# Side-chain changes in a minibinder against dihydrofolate reductase

A phenylalanine on a helix of Steinernema dihydrofolate reductase lies among aliphatic side chains, forming a nonpolar patch bordered by lysines and arginines. This is the target site for a helical minibinder of 90 residues. All structures and outcomes described here are computed predictions, and none has been measured.

Target sequence: MRPPLRMNLIVAMDAKNGIGRDNEIPWRLPKEVATFARLTKTTSNGNLVNVVLMGRKCWDSIPEKFKPLKGRINVVLSRKMPQQKTENLIVCSSFESAVELLESEEFRPRIDTIWNIGGREVYECGLRSPLMHKLVVTRVQGDFDAHVRFPEVEWKTYKKNDDFDGTYVEENGIKYHYECYTKAV

Starting binder sequence: SNVSWANIARWLLVIAYDIGMEAIRETLSPIKDEKKRKKAYEKAMKILDKKAVEFMEKVKDAKDPKVVAKKIEELEKEIIKEAEKIAKEN

In silico complex, binder last:
């Protein structure tokens, strides 16, 4: 019997839980992007693939030539985009319909992990979902005057783990470190 | 309607890492000992981090997609060479 499908959220946020400013990320942290690329693409088994789950604004930020992100099943949540289902690109009108499709016999056997890459509304759906497993957080020091913030988290339902050693990294004059939280109940 | 340079740069960097990581994995796949292979991968990834930063500096002012594509190919070749050196050390 296959392990249950699980969702991890991955997010970088500043001191006030800011995650972005209208269609852009307010910091440039190359090694942080490396971690994002590595985590979202790495699977436990070479025969499996991860899902990257995103909202329409995130999808629109990917340059057209590089859509969909290779080596991952891309799932875009939008009520306005034409609905679509191919081997590696799915457009769904709701979080619930996306999960139902990913649990189906067509997709479930291929999938290792769902990586929820945001934005805010998609993070909210993930936090409320029974699939919620891990929250991987980059804690960026400073206030970057972000217009969009990460949703409220009931932290008492999570246990901070030691997946990351907590060492601060400095890039472009900005300090940050990683934290990982596992849903306990 | 406009995608800012910050967003484009971020995605170009994701693409560079996707390509570099696959090149490293392929180059190090002959190492049979899982623990040695993992250590070699981690060492190669640190080199890729440096080359990815260099890549972004080389393309930050590029306006021609052909220039970007060429720099991605150069990155791939460079990381393969470095990964081969690491593989020979094991």
């Amino acid at each position: 019997m296959r392990p249950p499908l699980r969702m991890n959220l991955i997010v970088a946020m500043d001191a006030k839980n800011g995650i972005g400013r209208d269609n852009e990320i307010p910091w440039r942290l190359p090694k942080e992007v490396a971690t994002f690329a590595r985590l979202t693409k790495t699977t436990s088994n070479g025969n499996l693939v991860n899902v990257v789950l995103m909202g329409r604004k995130c999808w629109d930020s990917i340059p057209e030539k590089f859509k969909p992100l290779k080596g991952r099943i891309n799932v875009v949540l939008s009520r306005k985009m034409p609905q679509q289902k191919t081997e590696n690109l799915i457009v769904c009108s709701s979080f619930e319909s996306a999960v139902e499709l990913l649990e189906s016999e067509e997709f479930r056997p291929r999938i290792d992990t769902i990586w929820n890459i945001g934005g805010r509304e998609v993070y909210e759906c993930g936090l409320r979902s029974p699939l919620m497993h891990k929250l991987v957080v980059t804690r960026v020091q400073g206030d970057f005057d972000a217009h969009v913030r990460f949703p409220e988290v009931e932290w008492k339902t999570y246990k901070k783990n030691d997946d990351f050693d907590g060492t601060y990294v400095e890039e472009n004059g900005i300090k940050y470190h990683y934290e990982c939280y596992t849903k306990a109940v | 309607s406009n995608v800012s340079w910050a967003n484009i740069a971020r995605w170009l960097l994701v693409i560079a890492y996707d390509i570099g990581m696959e090149a490293i994995r392929e180059t190090l796949s002959p190492i049979k000992d899982e623990k040695k292979r993992k250590k070699a991968y981690e060492k190669a990834m640190k080199i890729l981090d440096k080359k990815a930063v260099e890549f972004m500096e080389k393309v930050k002012d590029a306006k021609d997609p052909k220039v970007v594509a060429k720099k991605i190919e150069e990155l791939e070749k460079e990381i393969i060479k470095e990964a081969e050196k690491i593989a020979k050390e094991n």

The binder meets the target mainly through its first helix, where W11 and V14 lie against that phenylalanine, target F36. Each step alters the incumbent, meaning the best design so far, and is judged against it. All changes are to the binder.

## Step 1: L13->M

With L13->M in place, the binder is predicted to match the incumbent. Leucine rests against target P30 and V33, and the more flexible methionine does the same. The pose shifts, giving binder D49 a salt bridge to target R38 while binder M21 loses target A37. Either nonpolar side chain seems to serve, and L13 stays.

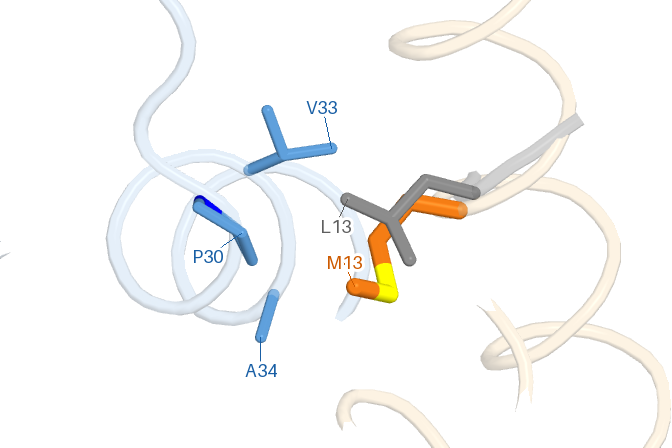
L13->M beside target P30, V33 and A34, with the old side chain in gray, the new one in orange and target residues in blue. These views use one predicted model apiece and draw its polar contacts as dashes; the text counts only contacts that most of the models share.

## Step 2: M21->K

Predicted binding to the target falls after M21->K. Methionine lies against target A37 and R38, whereas the lysine variant cannot be placed reliably. A positive charge next to R38 is a plausible source of repulsion. M21 is retained.

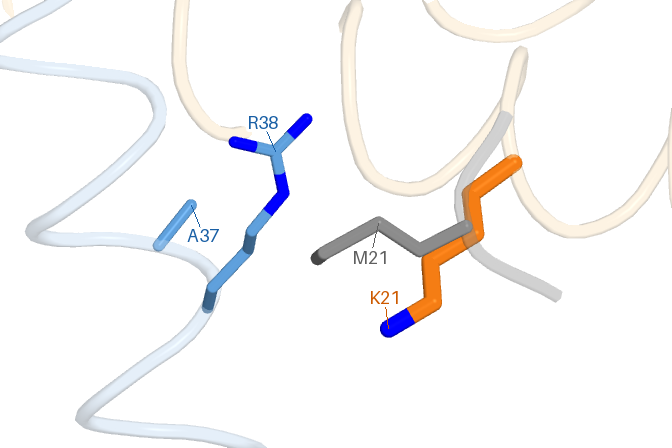
M21->K beside target A37 and R38.

## Step 3: W11->T

Under W11->T, the interface is expected to weaken. Tryptophan fits among target F36, S61, I62, P63 and L69, and hydrogen bonds with S61, including its backbone. The threonine variant has no dependable pose, probably because its short side chain cannot span the space that the indole ring fills. W11 stays.

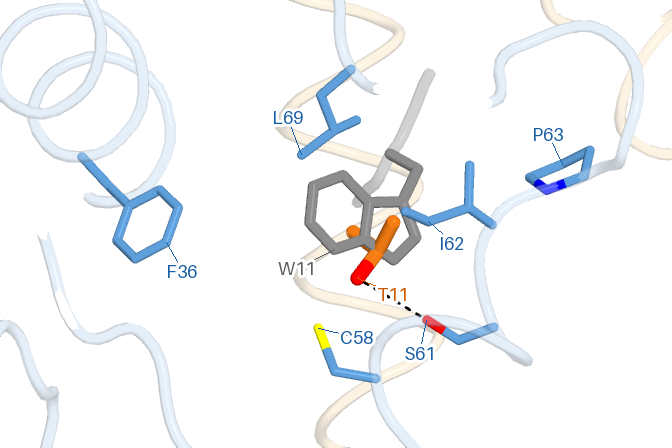
W11->T among target F36, C58, S61, I62, P63 and L69.

## Step 4: V14->I

For modelled binding, V14->I is neutral. Both side chains contact target V33 and F36, but with isoleucine present, binder W11 loses its own contact with F36. The extra carbon may simply compete with a neighbor for the same surface. The incumbent keeps valine.

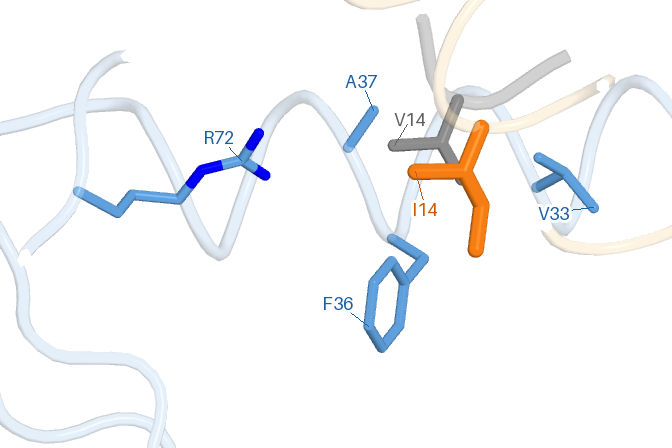
V14->I near target V33, F36, A37 and R72.

## Step 5: Y17->F

With Y17->F in place, the binder appears to equal the incumbent in predicted affinity. Tyrosine leans on target A34, while phenylalanine leans on A37, a helical turn away. The hydroxyl therefore seems to add little to a ring resting on alanine. Y17 remains.

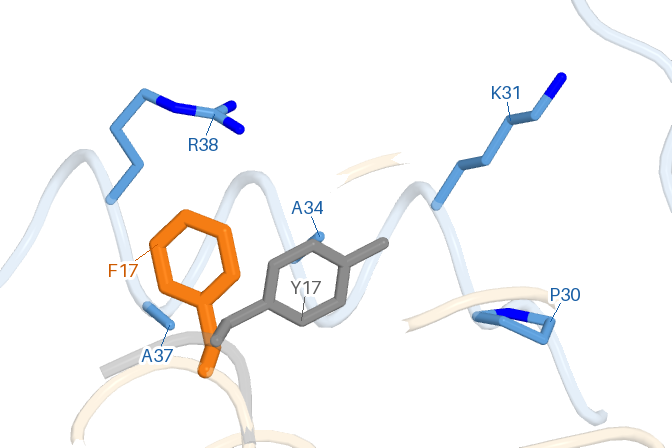
Y17->F near target P30, K31, A34, A37 and R38.

## Step 6: W11->S

Computed binding is reduced after W11->S. The tryptophan's seat between target F36 and the stretch from S61 to L69 gives way to an uncertain placement. Serine, like threonine, can hydrogen bond but offers little nonpolar surface, which suggests that this position depends on the bulk of the ring. The change is dropped.

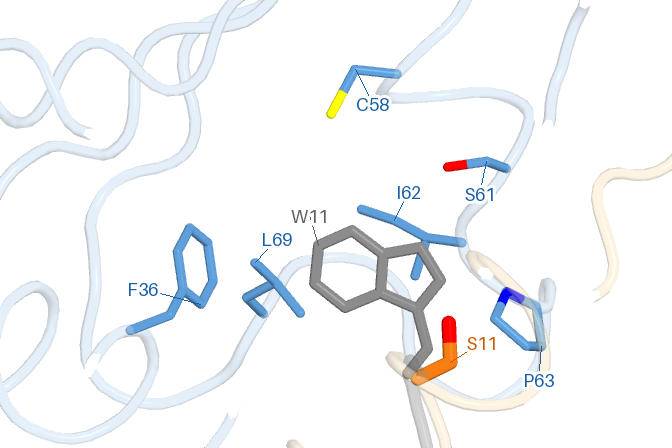
W11->S, laid onto the earlier design's pose, among target F36, C58, S61, I62, P63 and L69.

## Step 7: A6->V

Under A6->V, the interface is predicted to become neither stronger nor weaker. Alanine only grazes target E24 and R28, and valine is just as loosely associated with E24, I25 and W27. The added methyl groups apparently find no snug fit, and A6 stays.

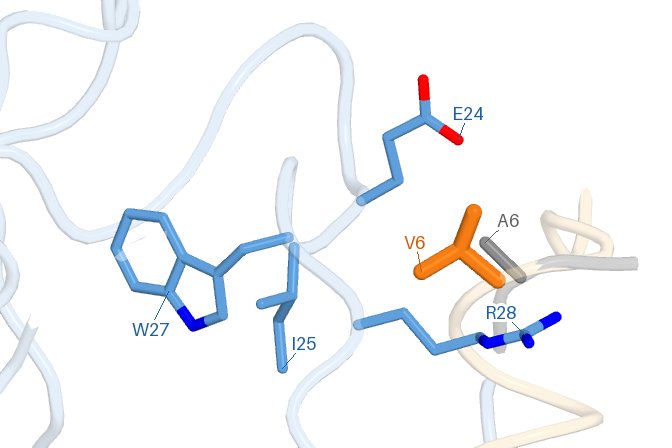
A6->V near target E24, I25, W27 and R28.

## Step 8: D18->Y

For predicted binding, D18->Y is severely detrimental. Aspartate forms a salt bridge with target R72, and the tyrosine variant yields no trustworthy arrangement. The change both removes a complementary charge and inserts a large ring, so lost attraction, crowding or both could be responsible. D18 is kept.

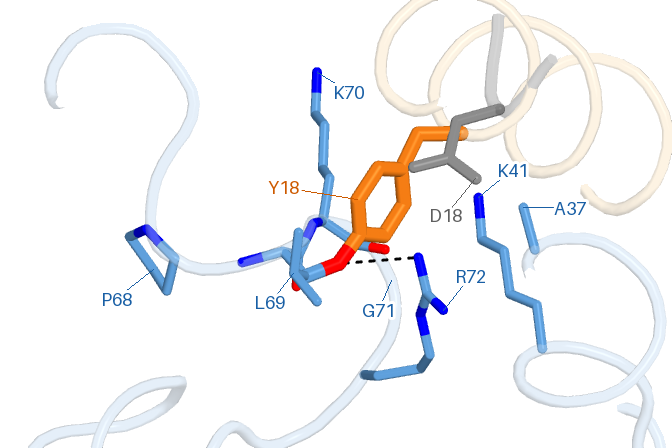
D18->Y near target A37, K41, L69, K70 and R72.

## Step 9: R10->L, L12->F and V14->R

With R10->L, L12->F and V14->R in place, the binder is predicted to underperform the incumbent. Beforehand, binder R10 contacts target I25 and V33, L12 contacts target F66, and V14 contacts target V33 and F36. The variant's binding position is unresolved. Arginine in the nonpolar surroundings of position 14 is a reasonable suspect, but the effects cannot be separated. None of the changes is kept.

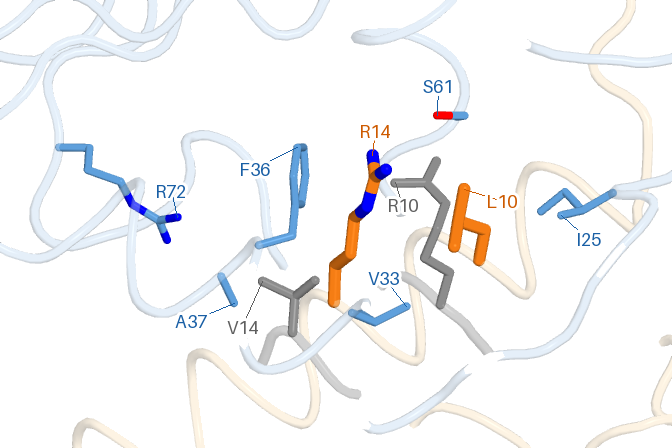
V14->R and R10->L near target I25, V33, F36, A37, S61 and R72.

## Step 10: E22->D

Modelled binding improves after E22->D. Glutamate has no consistent partner on the target, whereas aspartate forms a salt bridge with target K41. Since the charge is the same, the gain probably comes from geometry: a side chain shorter by one methylene positions its carboxylate differently and has less freedom to lose on pairing. This variant becomes the incumbent.

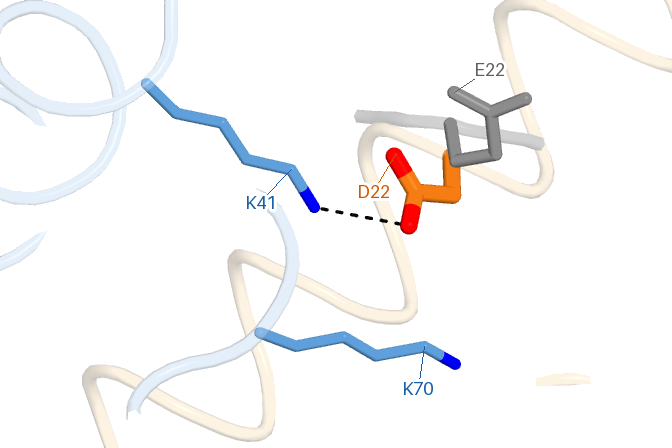
E22->D beside target K41 and K70.

## Step 11: R10->W

Under R10->W, the interface is expected to grow stronger. Arginine lies along target I25 and V33, and tryptophan keeps these contacts while also reaching F36. A broad aromatic ring probably suits this nonpolar surface better than a flexible chain with a charged tip. W10 is carried forward with D22.

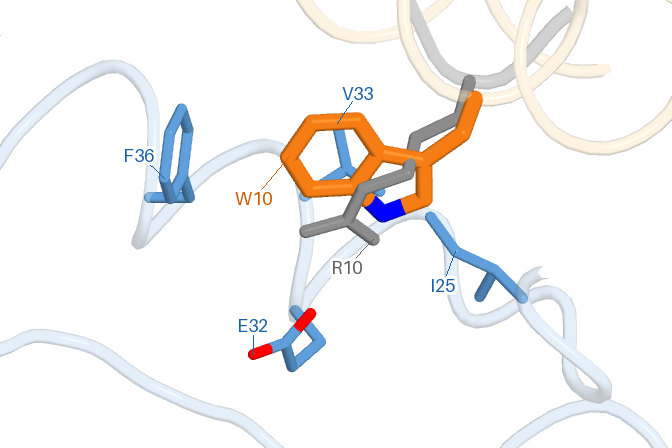
R10->W among target I25, E32, V33 and F36.

## Step 12: L13->A

For computed binding, L13->A is detrimental. Leucine covers target P30 and V33, but alanine reaches only V33. Binder M56 picks up P30, yet binder V3 and D49 lose target D60 and K31 respectively, and binder N7 loses its hydrogen bond to the backbone of target I25. Given that methionine is tolerated, position 13 seems to need nonpolar bulk. L13 stays.

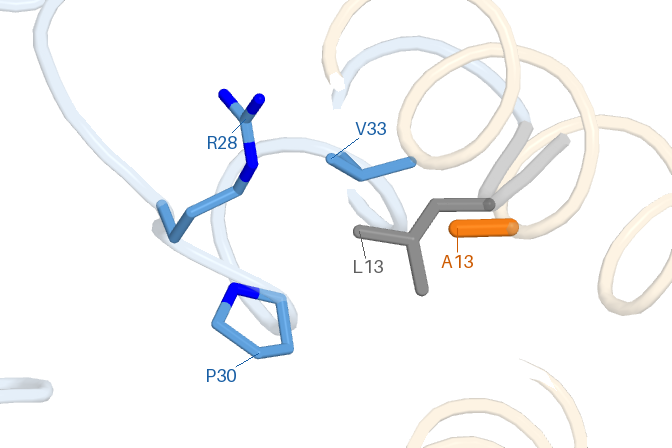
L13->A beside target R28, P30 and V33.

## Step 13: N7->H

With N7->H in place, predicted binding is about level with the incumbent's. Asparagine hydrogen bonds to the target backbone at N23 and I25. Histidine bonds to it at R21 and N23 and rests against N23, E24 and I25. Meanwhile binder V3 loses target D60 and binder L12 loses target P63, so gains and losses may cancel. N7 remains.

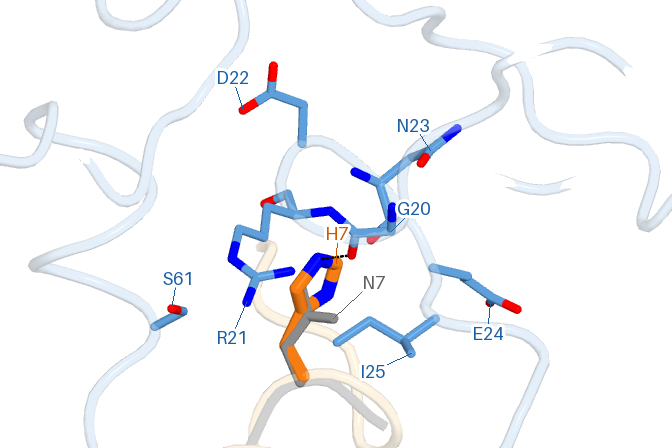
N7->H beside target G20 through I25 and S61.

## Step 14: V3->N, W11->S and D22->Y

Predicted binding drops steeply after V3->N, W11->S and D22->Y. In the incumbent, V3 touches target D60 and S61, W11 fills a pocket that now includes target C58 and I117, and D22 pairs with target K41. No reliable complex emerges for the variant. W11->S is unfavorable alone in step 6, and removing the salt bridge may compound the loss. All three changes are discarded.

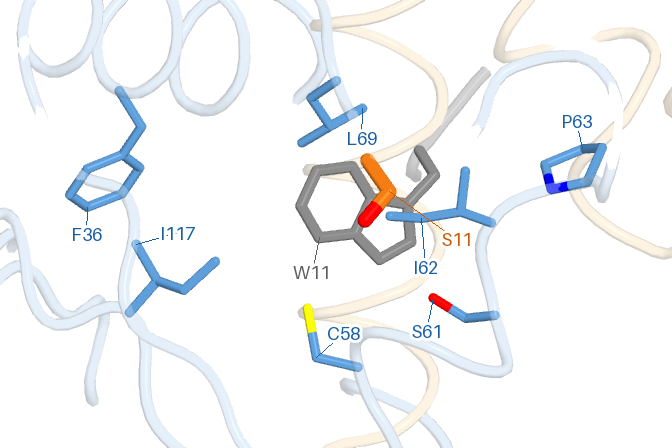
W11->S among target F36, C58, S61, I62, P63, L69 and I117.

## Step 15: A9->L

Under A9->L, the modelled interface becomes stronger. Both alanine and leucine merely brush target R28, so direct contact does not explain the result. Elsewhere, binder N7 settles against target I25 and binder W10 against target R21, hinting at an indirect effect on how the helix sits. L9 joins the incumbent.

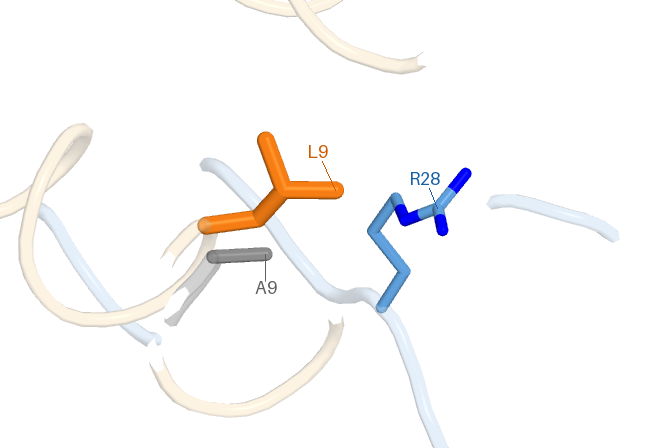
A9->L beside target R28.

## Step 16: A52->H

For predicted binding, A52->H is beneficial. Alanine, on the binder's second helix, makes no lasting contact, while the longer histidine reaches target V33. Binder W10 gains a hydrogen bond to target E32, and binder L13 and V14 gain target R28 and A37 respectively. In exchange, binder W11 loses target P63, and binder L13 and V53 lose target P30. The benefit may come from this rearrangement as well as from the new contact. H52 is adopted.

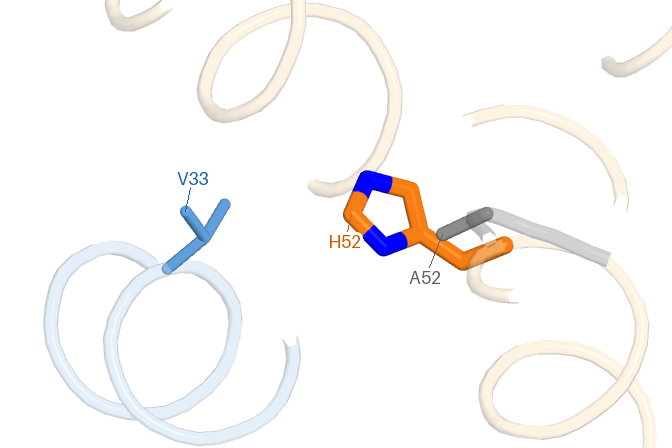
A52->H beside target V33.

## Step 17: S1->E, I8->R and D22->P

With S1->E, I8->R and D22->P in place, the binder is predicted to fall far short of the incumbent. Binder S1 only skims target D60, and I8 skims target S61 and P63, but D22 holds the salt bridge to target K41. The variant has no well-defined pose. Proline removes that charge and can distort a helix, making it a likely contributor, though it is not tested alone. The incumbent stands.

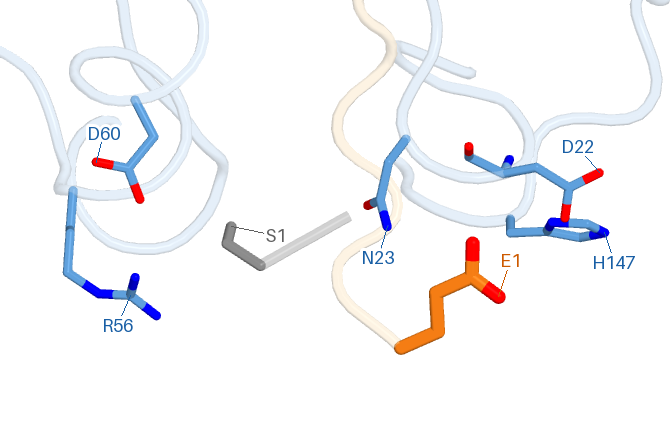
S1->E, laid onto the earlier design's pose, near target D22, N23, R56, D60 and H147.

## Step 18: M21->E, M56->Y and A69->E

Computed binding improves after M21->E, M56->Y and A69->E. Binder position 21 trades packing against target A37, R38 and K41 for a salt bridge with K41. On the second helix, Y56 contacts target R28 and P30, as methionine does. On the third, E69 keeps alanine's contact with target F66 and adds a salt bridge to K65.

Binder W11 regains target P63 and binder V53 meets target K31. Binder W10 loses its hydrogen bond to target E32, and binder L13 and Y17 part from target R28 and R38 respectively. Acidic side chains plausibly suit the basic border, which would also fit the poor result for lysine at position 21, but no single change can take the credit. All three are kept.

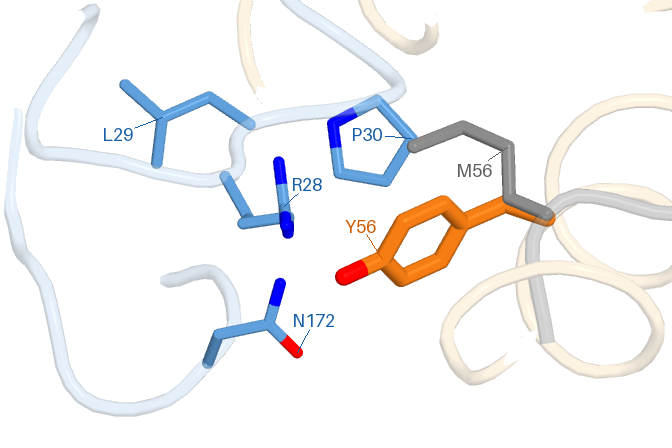
M56->Y near target R28, L29, P30 and N172.

## The final design and what the target wants

The best design is that of step 18, which carries A9->L, R10->W, M21->E, E22->D, A52->H, M56->Y and A69->E. Its predicted binding is far better than that of the starting design, and its interface is modelled with confidence.

Final binder sequence: SNVSWANILWWLLVIAYDIGEDAIRETLSPIKDEKKRKKAYEKAMKILDKKHVEFYEKVKDAKDPKVVEKKIEELEKEIIKEAEKIAKEN

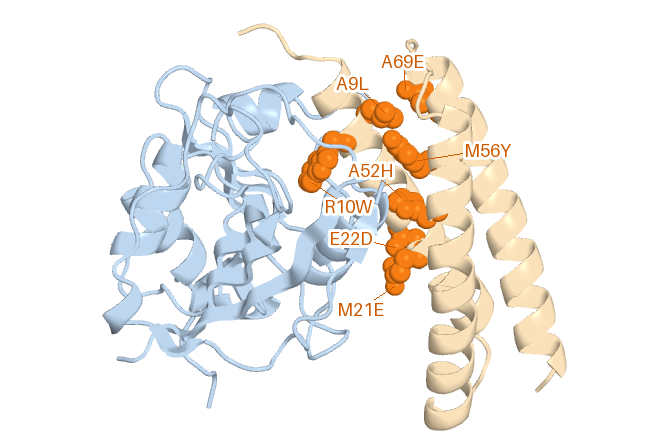
The final complex, with the target in pale blue, the binder in pale orange and side chains that differ from the start as orange spheres.

The predictions favor a binder helix with a bulky nonpolar center. Tryptophans at positions 10 and 11 share target F36, with W10 extending to target I25 and V33 and W11 filling the pocket by target S61, I62 and L69. Leucine or methionine at 13 and valine or isoleucine at 14 cover target V33, while binder L12 and I15 lie against target F66. Position 7 suits asparagine or histidine, which can hydrogen bond to the target's loop backbone. Leucine at 9 and histidine at 52 are also favored, perhaps partly indirectly, since H52 is not among the final direct contacts.

Around this center, the predictions favor acidic side chains facing the target's basic residues. The clearest cases are aspartate at 18 for target R72 and aspartate at 22 for target K41, while glutamates at 21 and 69 have support only in combination with Y56. They disfavor small side chains at 11 or 13, lysine at 21 and tyrosine at 18. On the less direct evidence of combined changes, they also argue against arginine at 14 and against tyrosine or proline at 22.